The target was a DUF2945 domain-containing protein from Nocardia, or possibly one domain of it.

Target sequence: MFDKLAVGDSVAWWADSHGRGVEAHDPKAVLRSGRVVSVHHHPTEPNRVVACLVECRAPAAGVYIATIRPDQGHQPTVLTRADDH

Starting nanobody, numbered sequentially along the chain: QVQLQESGGGLVQAGGSLRLSCAASGRTSSIYVIGWFRQAPGKEREFVATVFWSSGAVVYADFVKGRFTLSRDNAKNMVYLQMNSLKPEDTAVYYCGAVTEELTEIRREDYDYWGQGTQVTVSS

Co-folded model of the target and the binder:
Amino acid sequence: MFDKLAVGDSVAWWADSHGRGVEAHDPKAVLRSGRVVSVHHHPTEPNRVVACLVECRAPAAGVYIATIRPDQGHQPTVLTRADDH
Amino acid sequence: QVQLQESGGGLVQAGGSLRLSCAASGRTSSIYVIGWFRQAPGKEREFVATVFWSSGAVVYADFVKGRFTLSRDNAKNMVYLQMNSLKPEDTAVYYCGAVTEELTEIRREDYDYWGQGTQVTVSS
Repeated sequence: MFDKLAVGDSVAWWADSHGRGVEAHDPKAVLRSGRVVSVHHHPTEPNRVVACLVECRAPAAGVYIATIRPDQGHQPTVLTRADDH
Repeated sequence: QVQLQESGGGLVQAGGSLRLSCAASGRTSSIYVIGWFRQAPGKEREFVATVFWSSGAVVYADFVKGRFTLSRDNAKNMVYLQMNSLKPEDTAVYYCGAVTEELTEIRREDYDYWGQGTQVTVSS
């Protein structure tokens, strides 16, 4: 899933209050969402994504950046693809 | 104020299919997401799938991805949950719920509006 992410994609994922990835059925699960602003690859494995930075917007808090990582258990789903026309 | 009404539940054999509907009424322009949850006897209510109202994008729980498809019809204010390859463990009351506030973090308690539920029973 991470390897399919591109800058400009809108994504959603499940995390607990400590930011660790959890399954959707977890009672502590919070659905988070935002737009991918950068994709970071492993330094020696160029096709392996190790993190994405996601721009999030909250009505009260404004814009902030969240980091999603496979090693933190995040399992992002693409909501909309970046405009490709 | 948003009102939700589920329909389409029933009894079906394992391997069968059902299509659940969620009709939204009231201030439907305020809807941010509509989600499906289910609750089996003796278990907690668990997330099934959610659709983001404006984009039509869907997030599925891992256990139902590939078997269930959530879709929307904005013109009719309807959301559909197509359930295929049903298993006895899918037996539950299915509820649709709505979030009417744009949130980057959606908790279960953020669903302010719920339907009455519709029973799905999958027999072996």

All structures and outcomes here were computed predictions, and none was measured in a laboratory.

## Round 1: F52G

According to the prediction, F52G made the binder worse at holding the target. In the starting design, which served as the first parent, Phe52 of the binder's CDR2 loop rested against the target's Leu31 and Leu79. With glycine there, the binder could not be placed reliably. Glycine has no side chain, so the change probably left a hydrophobic patch uncovered.

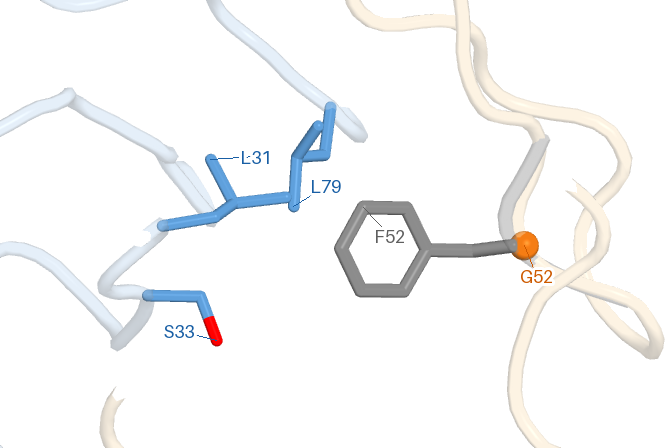
F52G laid onto the parent's pose, with the old side chain in gray, the new residue in orange and the target's Leu31, Ser33 and Leu79 in blue. Dashes in these pictures mark polar contacts in a single prediction; the text counts only contacts that most of the models share.

## Round 2: T104F

The T104F form of the binder was predicted to grip the target less tightly. Thr104, in CDR3, had made a main-chain hydrogen bond with the target's Ser33, lain against Cys56 and Arg57, and hydrogen-bonded to Tyr64. The variant gave no dependable binding arrangement. A rigid ring with no polar group may have been a poor match for a site rich in hydrogen-bonding partners.

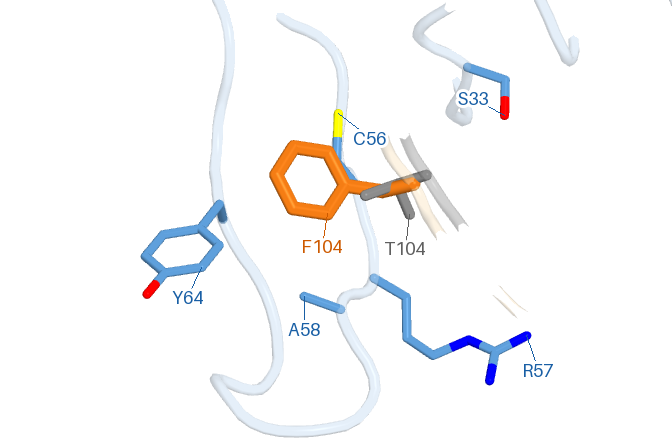
T104F with the target's Ser33, Cys56, Arg57 and Tyr64.

## Round 3: E105I

Note on E105I: predicted binding went down. Glu105 of CDR3 had leaned on the target's Val30 and Arg32 and formed a salt bridge with the arginine. Isoleucine could offer nonpolar contact but no opposing charge, and the position of this variant on the target was uncertain. Losing the charge pair was a likely cause.

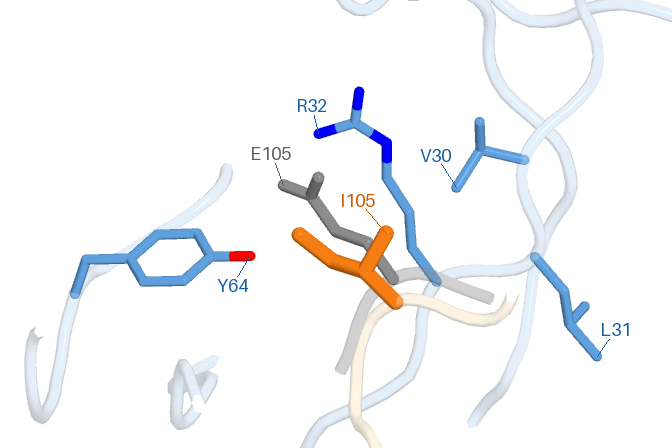
E105I with the target's Val30, Leu31, Arg32 and Tyr64.

## Round 4: F52Y

The prediction had F52Y making the binder better at holding the target. Tyrosine covered the target's Leu31 and Leu79 just as phenylalanine had, keeping the aromatic ring and adding a hydroxyl at its tip. No new hydrogen bond appeared, so the contacts did not explain the gain. The F52Y design became the parent.

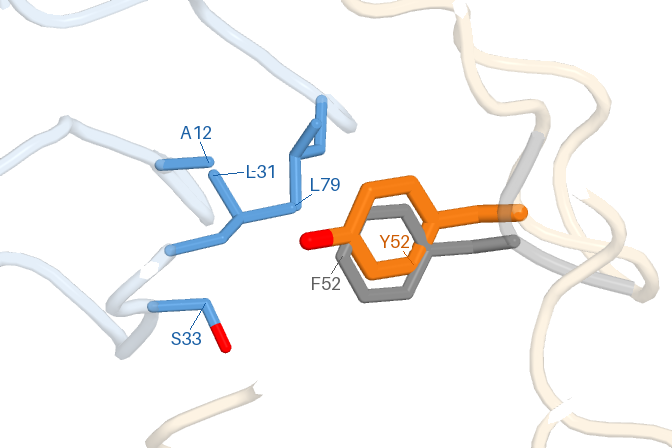
F52Y with the target's Ala12, Leu31, Ser33 and Leu79.

## Round 5: A57G

The A57G form was expected to grip the target more tightly. Ala57 of the binder's CDR2 had sat against the target's Leu79, which glycine only grazed. Meanwhile, the binder's Val59 gained contact with the target's Leu31. Removing a methyl group may have let the loop settle more comfortably, so that giving up one contact allowed a more useful one nearby. A57G joined F52Y in the parent.

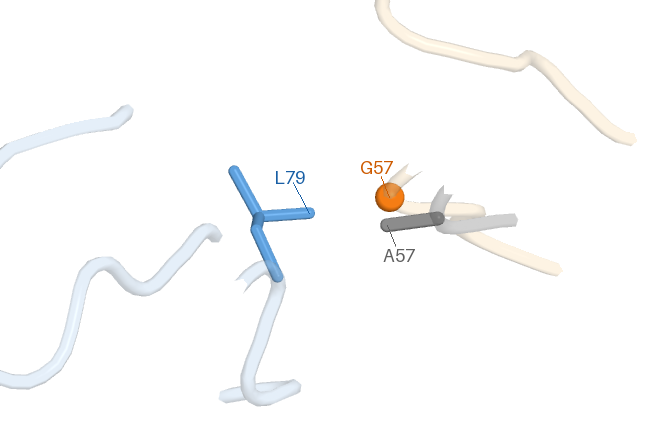
A57G with the target's Leu79.

## Round 6: V59D

Note on V59D: computed binding fell sharply. Val59 of CDR2 had been nestled against the target's Trp14 and Leu31, and with aspartate no convincing complex emerged. Burying a carboxylate between nonpolar side chains strips away its water without supplying a replacement partner, which probably accounted for the loss. Valine stayed.

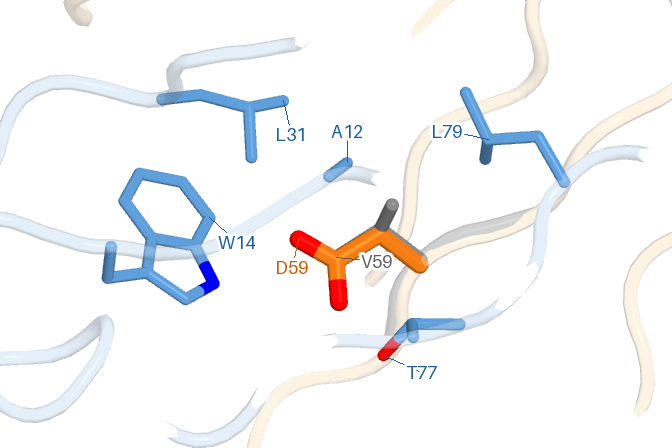
V59D laid onto the parent's pose, with the target's Trp14, Leu31, Thr77 and Leu79.

## Round 7: I106V

According to the prediction, I106V weakened the binder's hold. In this parent, Ile106 of CDR3 made a backbone-to-backbone hydrogen bond with the target's Leu31, and valine preserved it. The contacts therefore left the decline unexplained. Isoleucine's extra carbon might have helped to shield that bond or support the loop, and it was retained.

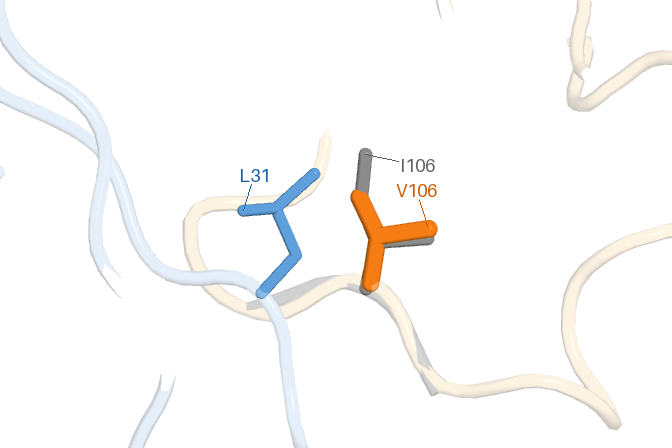
I106V with the target's Leu31.

## Round 8: T104E

The T104E form was predicted to grip the target about as tightly as the parent. Glutamate kept threonine's main-chain bond with the target's Ser33, its hydrogen bond to Tyr64 and its contact with Cys56 and Arg57. It also pressed against Ala58 and Tyr64. The site evidently had room for a flexible polar side chain, though the cost of partly burying a charge may have offset the added contact. The parent kept threonine.

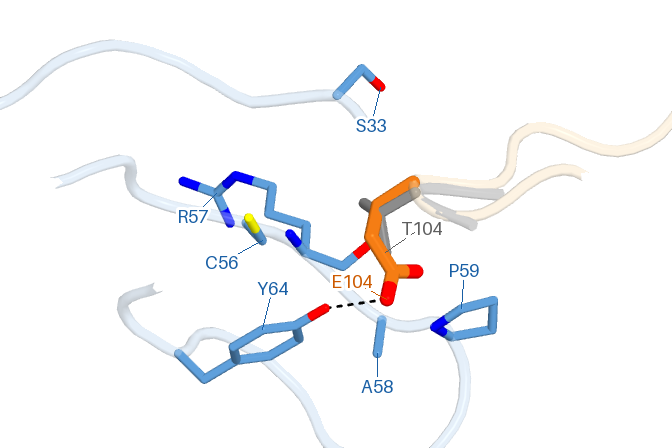
T104E with the target's Ser33, Cys56, Arg57, Ala58 and Tyr64.

## Round 9: S55W

Note on S55W: predicted binding dropped a long way. Ser55 of CDR2 had only brushed the target's Thr80, and the tryptophan variant could not be positioned with any certainty. A light contact did not necessarily mean spare room, since the large indole may have collided with the target or distorted the loop. The change was discarded.

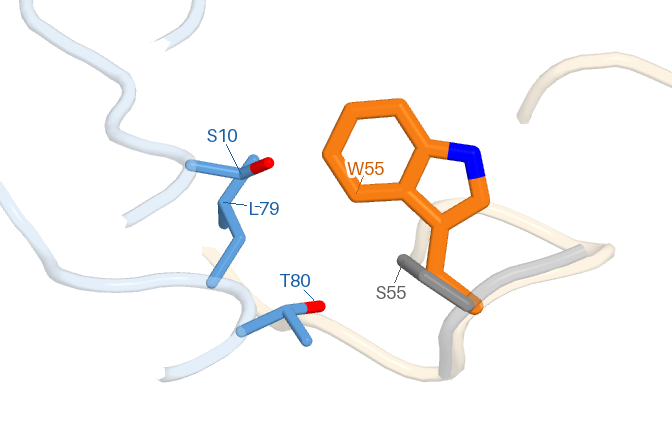
S55W with the target's Ser10, Leu79 and Thr80.

## Round 10: Y52D

By the prediction, Y52D made the binder much worse at holding the target. Tyr52 had spread its ring over the target's Leu31 and Leu79, whereas the aspartate variant had no trustworthy placement. As with glycine in round 1, the ring was gone, and this time a charge would have faced the leucines as well. Both effects probably counted against it.

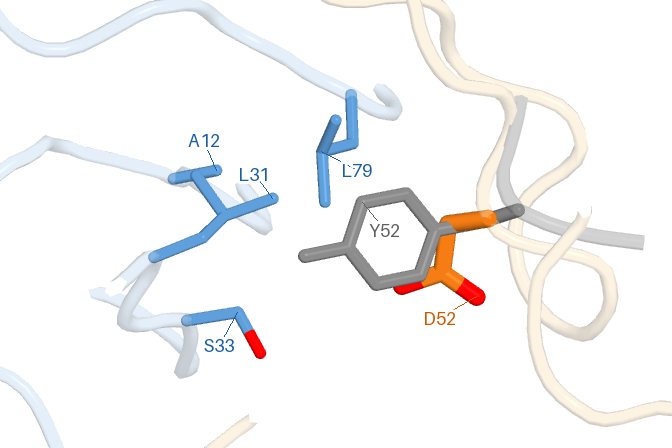
Y52D laid onto the parent's pose, with the target's Ala12, Leu31, Ser33 and Leu79.

## Round 11: G57N

The G57N form was computed to grip the target far less tightly. The binder's Gly57 had lain just within reach of the target's Leu79, and adding asparagine left the bound arrangement unresolved. Since even alanine had fared worse than glycine, the likeliest reading was that the loop needed the space or backbone freedom that glycine provides.

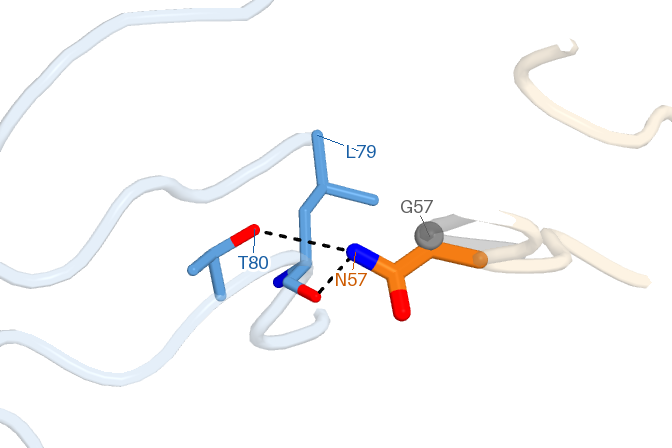
G57N with the target's Leu79 and Thr80.

## Round 12: T104S

Note on T104S: predicted binding went up. Serine gave up threonine's hydrogen bond to the target's Tyr64 but stayed against Cys56 and Arg57. Its main chain now bonded with the backbone of Arg57 as well as Ser33, and its hydroxyl also reached the backbone of both. Elsewhere, the binder's Leu103 gained contact with the target's Pro59, while the binder's Glu105 left the target's Val30.

Serine is threonine without the methyl group, and shedding that branch probably let the loop and its hydroxyl fit more closely along the target's strands. T104S was carried forward with F52Y/A57G.

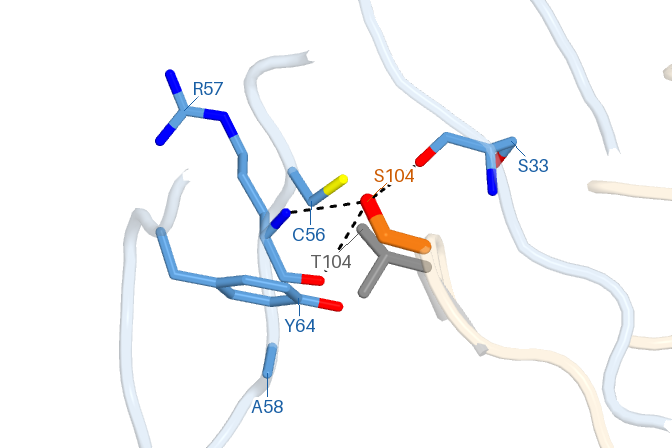
T104S with the target's Ser33, Cys56, Arg57 and Tyr64.

## Round 13: E105W

According to the prediction, E105W greatly weakened the binder's hold. In this parent, Glu105 lay along the target's Arg32, formed a salt bridge with it and hydrogen-bonded to Tyr64. Tryptophan kept the Arg32 contact and a bond to Tyr64, and even reached Val30, but the salt bridge vanished.

The neighboring binder residue suffered too: Ser104 lost its hydroxyl bond to the target's Ser33, its main-chain bond with Arg57 and its contact with Cys56. The bulky ring seemed to have both removed the charge pair and shifted the loop, so glutamate stayed.

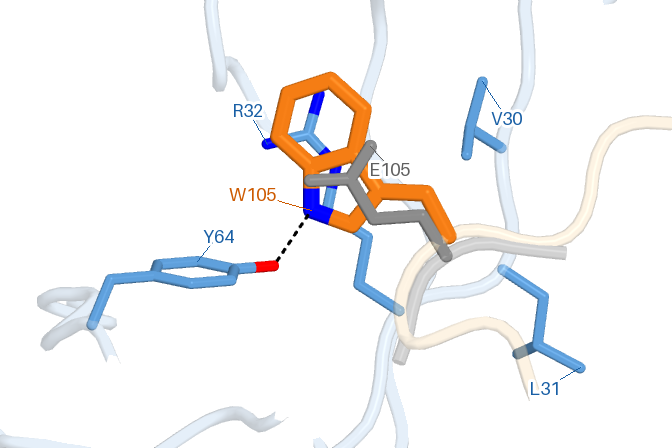
E105W with the target's Val30, Leu31, Arg32 and Tyr64.

## Round 14: I106R

The I106R form was predicted to grip the target far more weakly. Ile106 had paired its backbone with that of the target's Leu31, and the arginine variant yielded no credible complex. Although arginine has the same backbone groups, its long, charged side chain may have unsettled the loop that presented them. Together with the valine result, this suggested that the side chain's size and shape mattered even at a backbone contact.

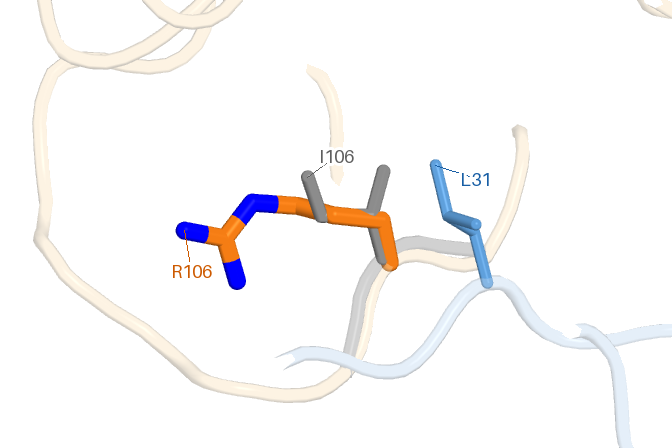
I106R with the target's Leu31.

## Round 15: G57W

Note on G57W: expected binding fell steeply. Where the binder's Gly57 had skimmed the target's Leu79, tryptophan left the binder without a well-defined position. A hydrophobic ring can suit a neighboring leucine, but only if it fits. Small, polar and aromatic side chains had now all done worse than glycine here, which pointed to a limit of space or loop geometry.

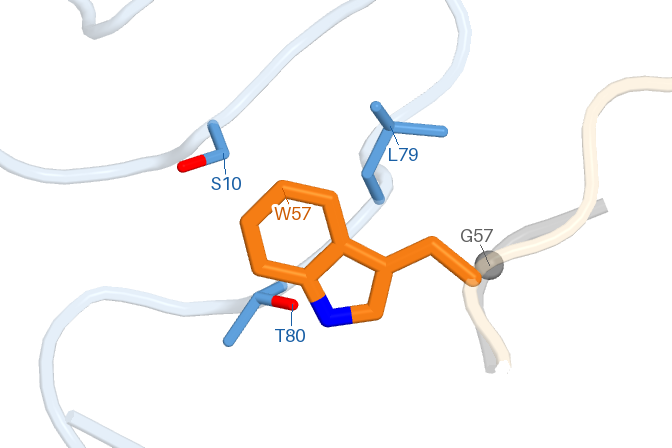
G57W with the target's Ser10, Leu79 and Thr80.

## Round 16: S104G

The prediction had S104G making the binder worse at holding the target. Ser104's hydrogen bonds to the target's Ser33 and Arg57 disappeared, along with its close fit against Cys56 and Arg57, and glycine made only glancing contacts in the area. The binder's Glu105 also lost its close contact with the target's Arg32 and its bond to Tyr64.

The binder's Glu105 and Ile106 did settle against the target's Val30 and Leu31, respectively, but this was apparently not enough to compensate. Serine's advantage thus seemed to depend on its hydroxyl as well as its small size.

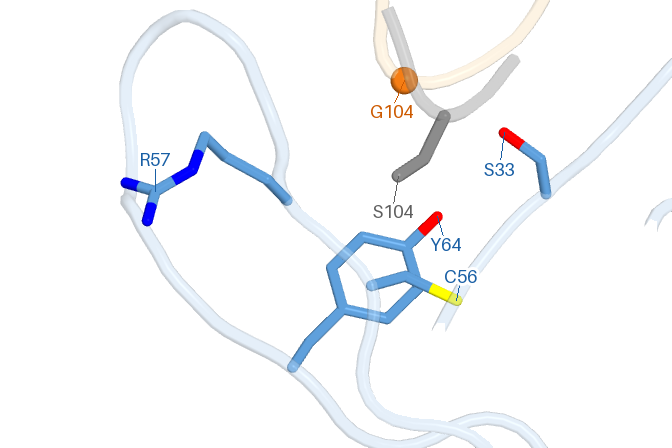
S104G with the target's Ser33, Cys56, Arg57 and Tyr64.

## Round 17: L103H

The L103H form was predicted to grip the target more tightly. Leu103 of CDR3 had rested on the target's Pro59, and histidine kept that contact while extending it to Ala58. Flat rings often sit well against proline, and the broader fit plausibly explained the gain, since no new hydrogen bond or salt bridge appeared. L103H was added to the parent.

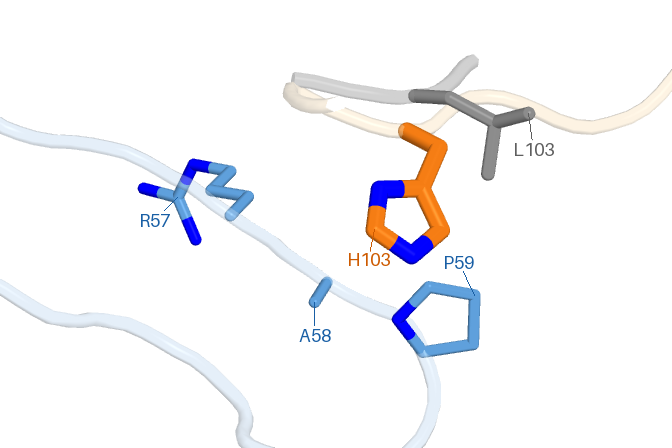
L103H with the target's Arg57, Ala58 and Pro59.

## Round 18: Y52L

Note on Y52L: predicted binding went down by a wide margin. Tyr52 by now lay against the target's Ser33 as well as Leu31 and Leu79. Leucine lost Leu31 and made only faint contact with the other two. Hydrophobicity alone was apparently insufficient, and the position seemed to need the reach and flat face of an aromatic ring. Tyrosine was kept.

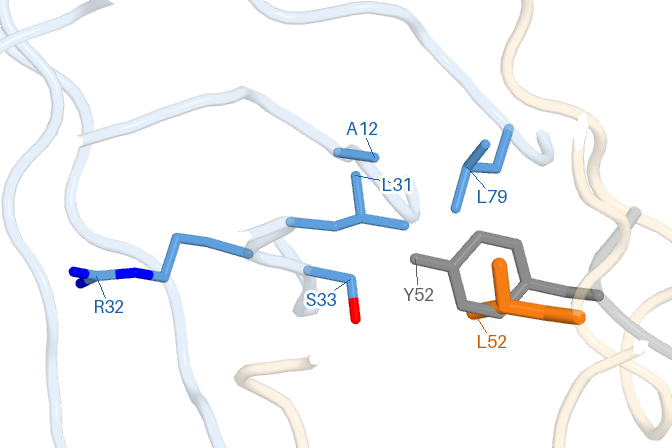
Y52L with the target's Leu31, Ser33 and Leu79.

## The best design

The best design came from round 17 and carried F52Y/A57G/L103H/T104S. Its interface was modelled with confidence, and it was predicted to bind far better than the starting nanobody.

Final sequence: QVQLQESGGGLVQAGGSLRLSCAASGRTSSIYVIGWFRQAPGKEREFVATVYWSSGGVVYADFVKGRFTLSRDNAKNMVYLQMNSLKPEDTAVYYCGAVTEEHSEIRREDYDYWGQGTQVTVSS

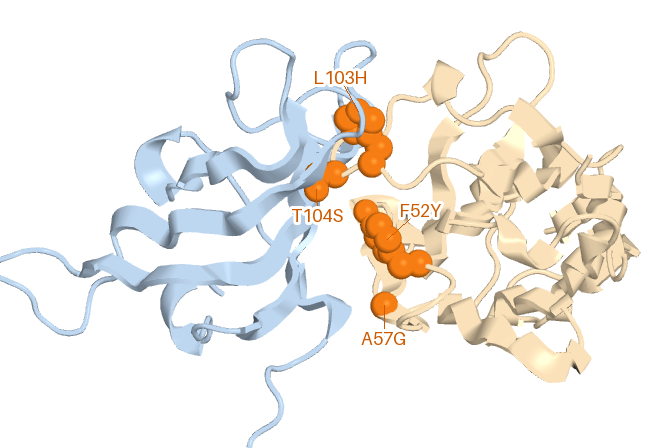
The whole final complex, with the target in pale blue, the binder in pale orange and the side chains that differ from the start as orange spheres.

## What the predictions favored

On the CDR2 side, the predictions favored nonpolar cover for the target's Trp14, Leu31 and Leu79. This meant an aromatic ring at binder position 52, preferably tyrosine, and valine rather than aspartate at 59. Glycine did best at 57, and serine was preferred to tryptophan at 55.

In CDR3, they favored a small hydroxyl-bearing residue at 104, with serine bonding to the backbone of the target's Ser33 and Arg57. Glutamate at 105 supplied the salt bridge to the target's Arg32, and isoleucine was the best residue tried at 106, where the backbone paired with the target's Leu31. Histidine at 103 covered the target's Ala58 and Pro59.

The binder's Phe47 also met the target's Trp14 and Ala24, its Arg107 met Val30, and its Asp62 sat near the like-charged Glu23. None of these binder positions was changed, so their contributions remained untested.

The predictions argued against placing a charge on the hydrophobic patch, removing the ring at 52 or the acid at 105, and crowding positions 55, 57 or 104 with large rings. They favored modest changes that improved the fit while preserving the backbone pairing and the salt bridge.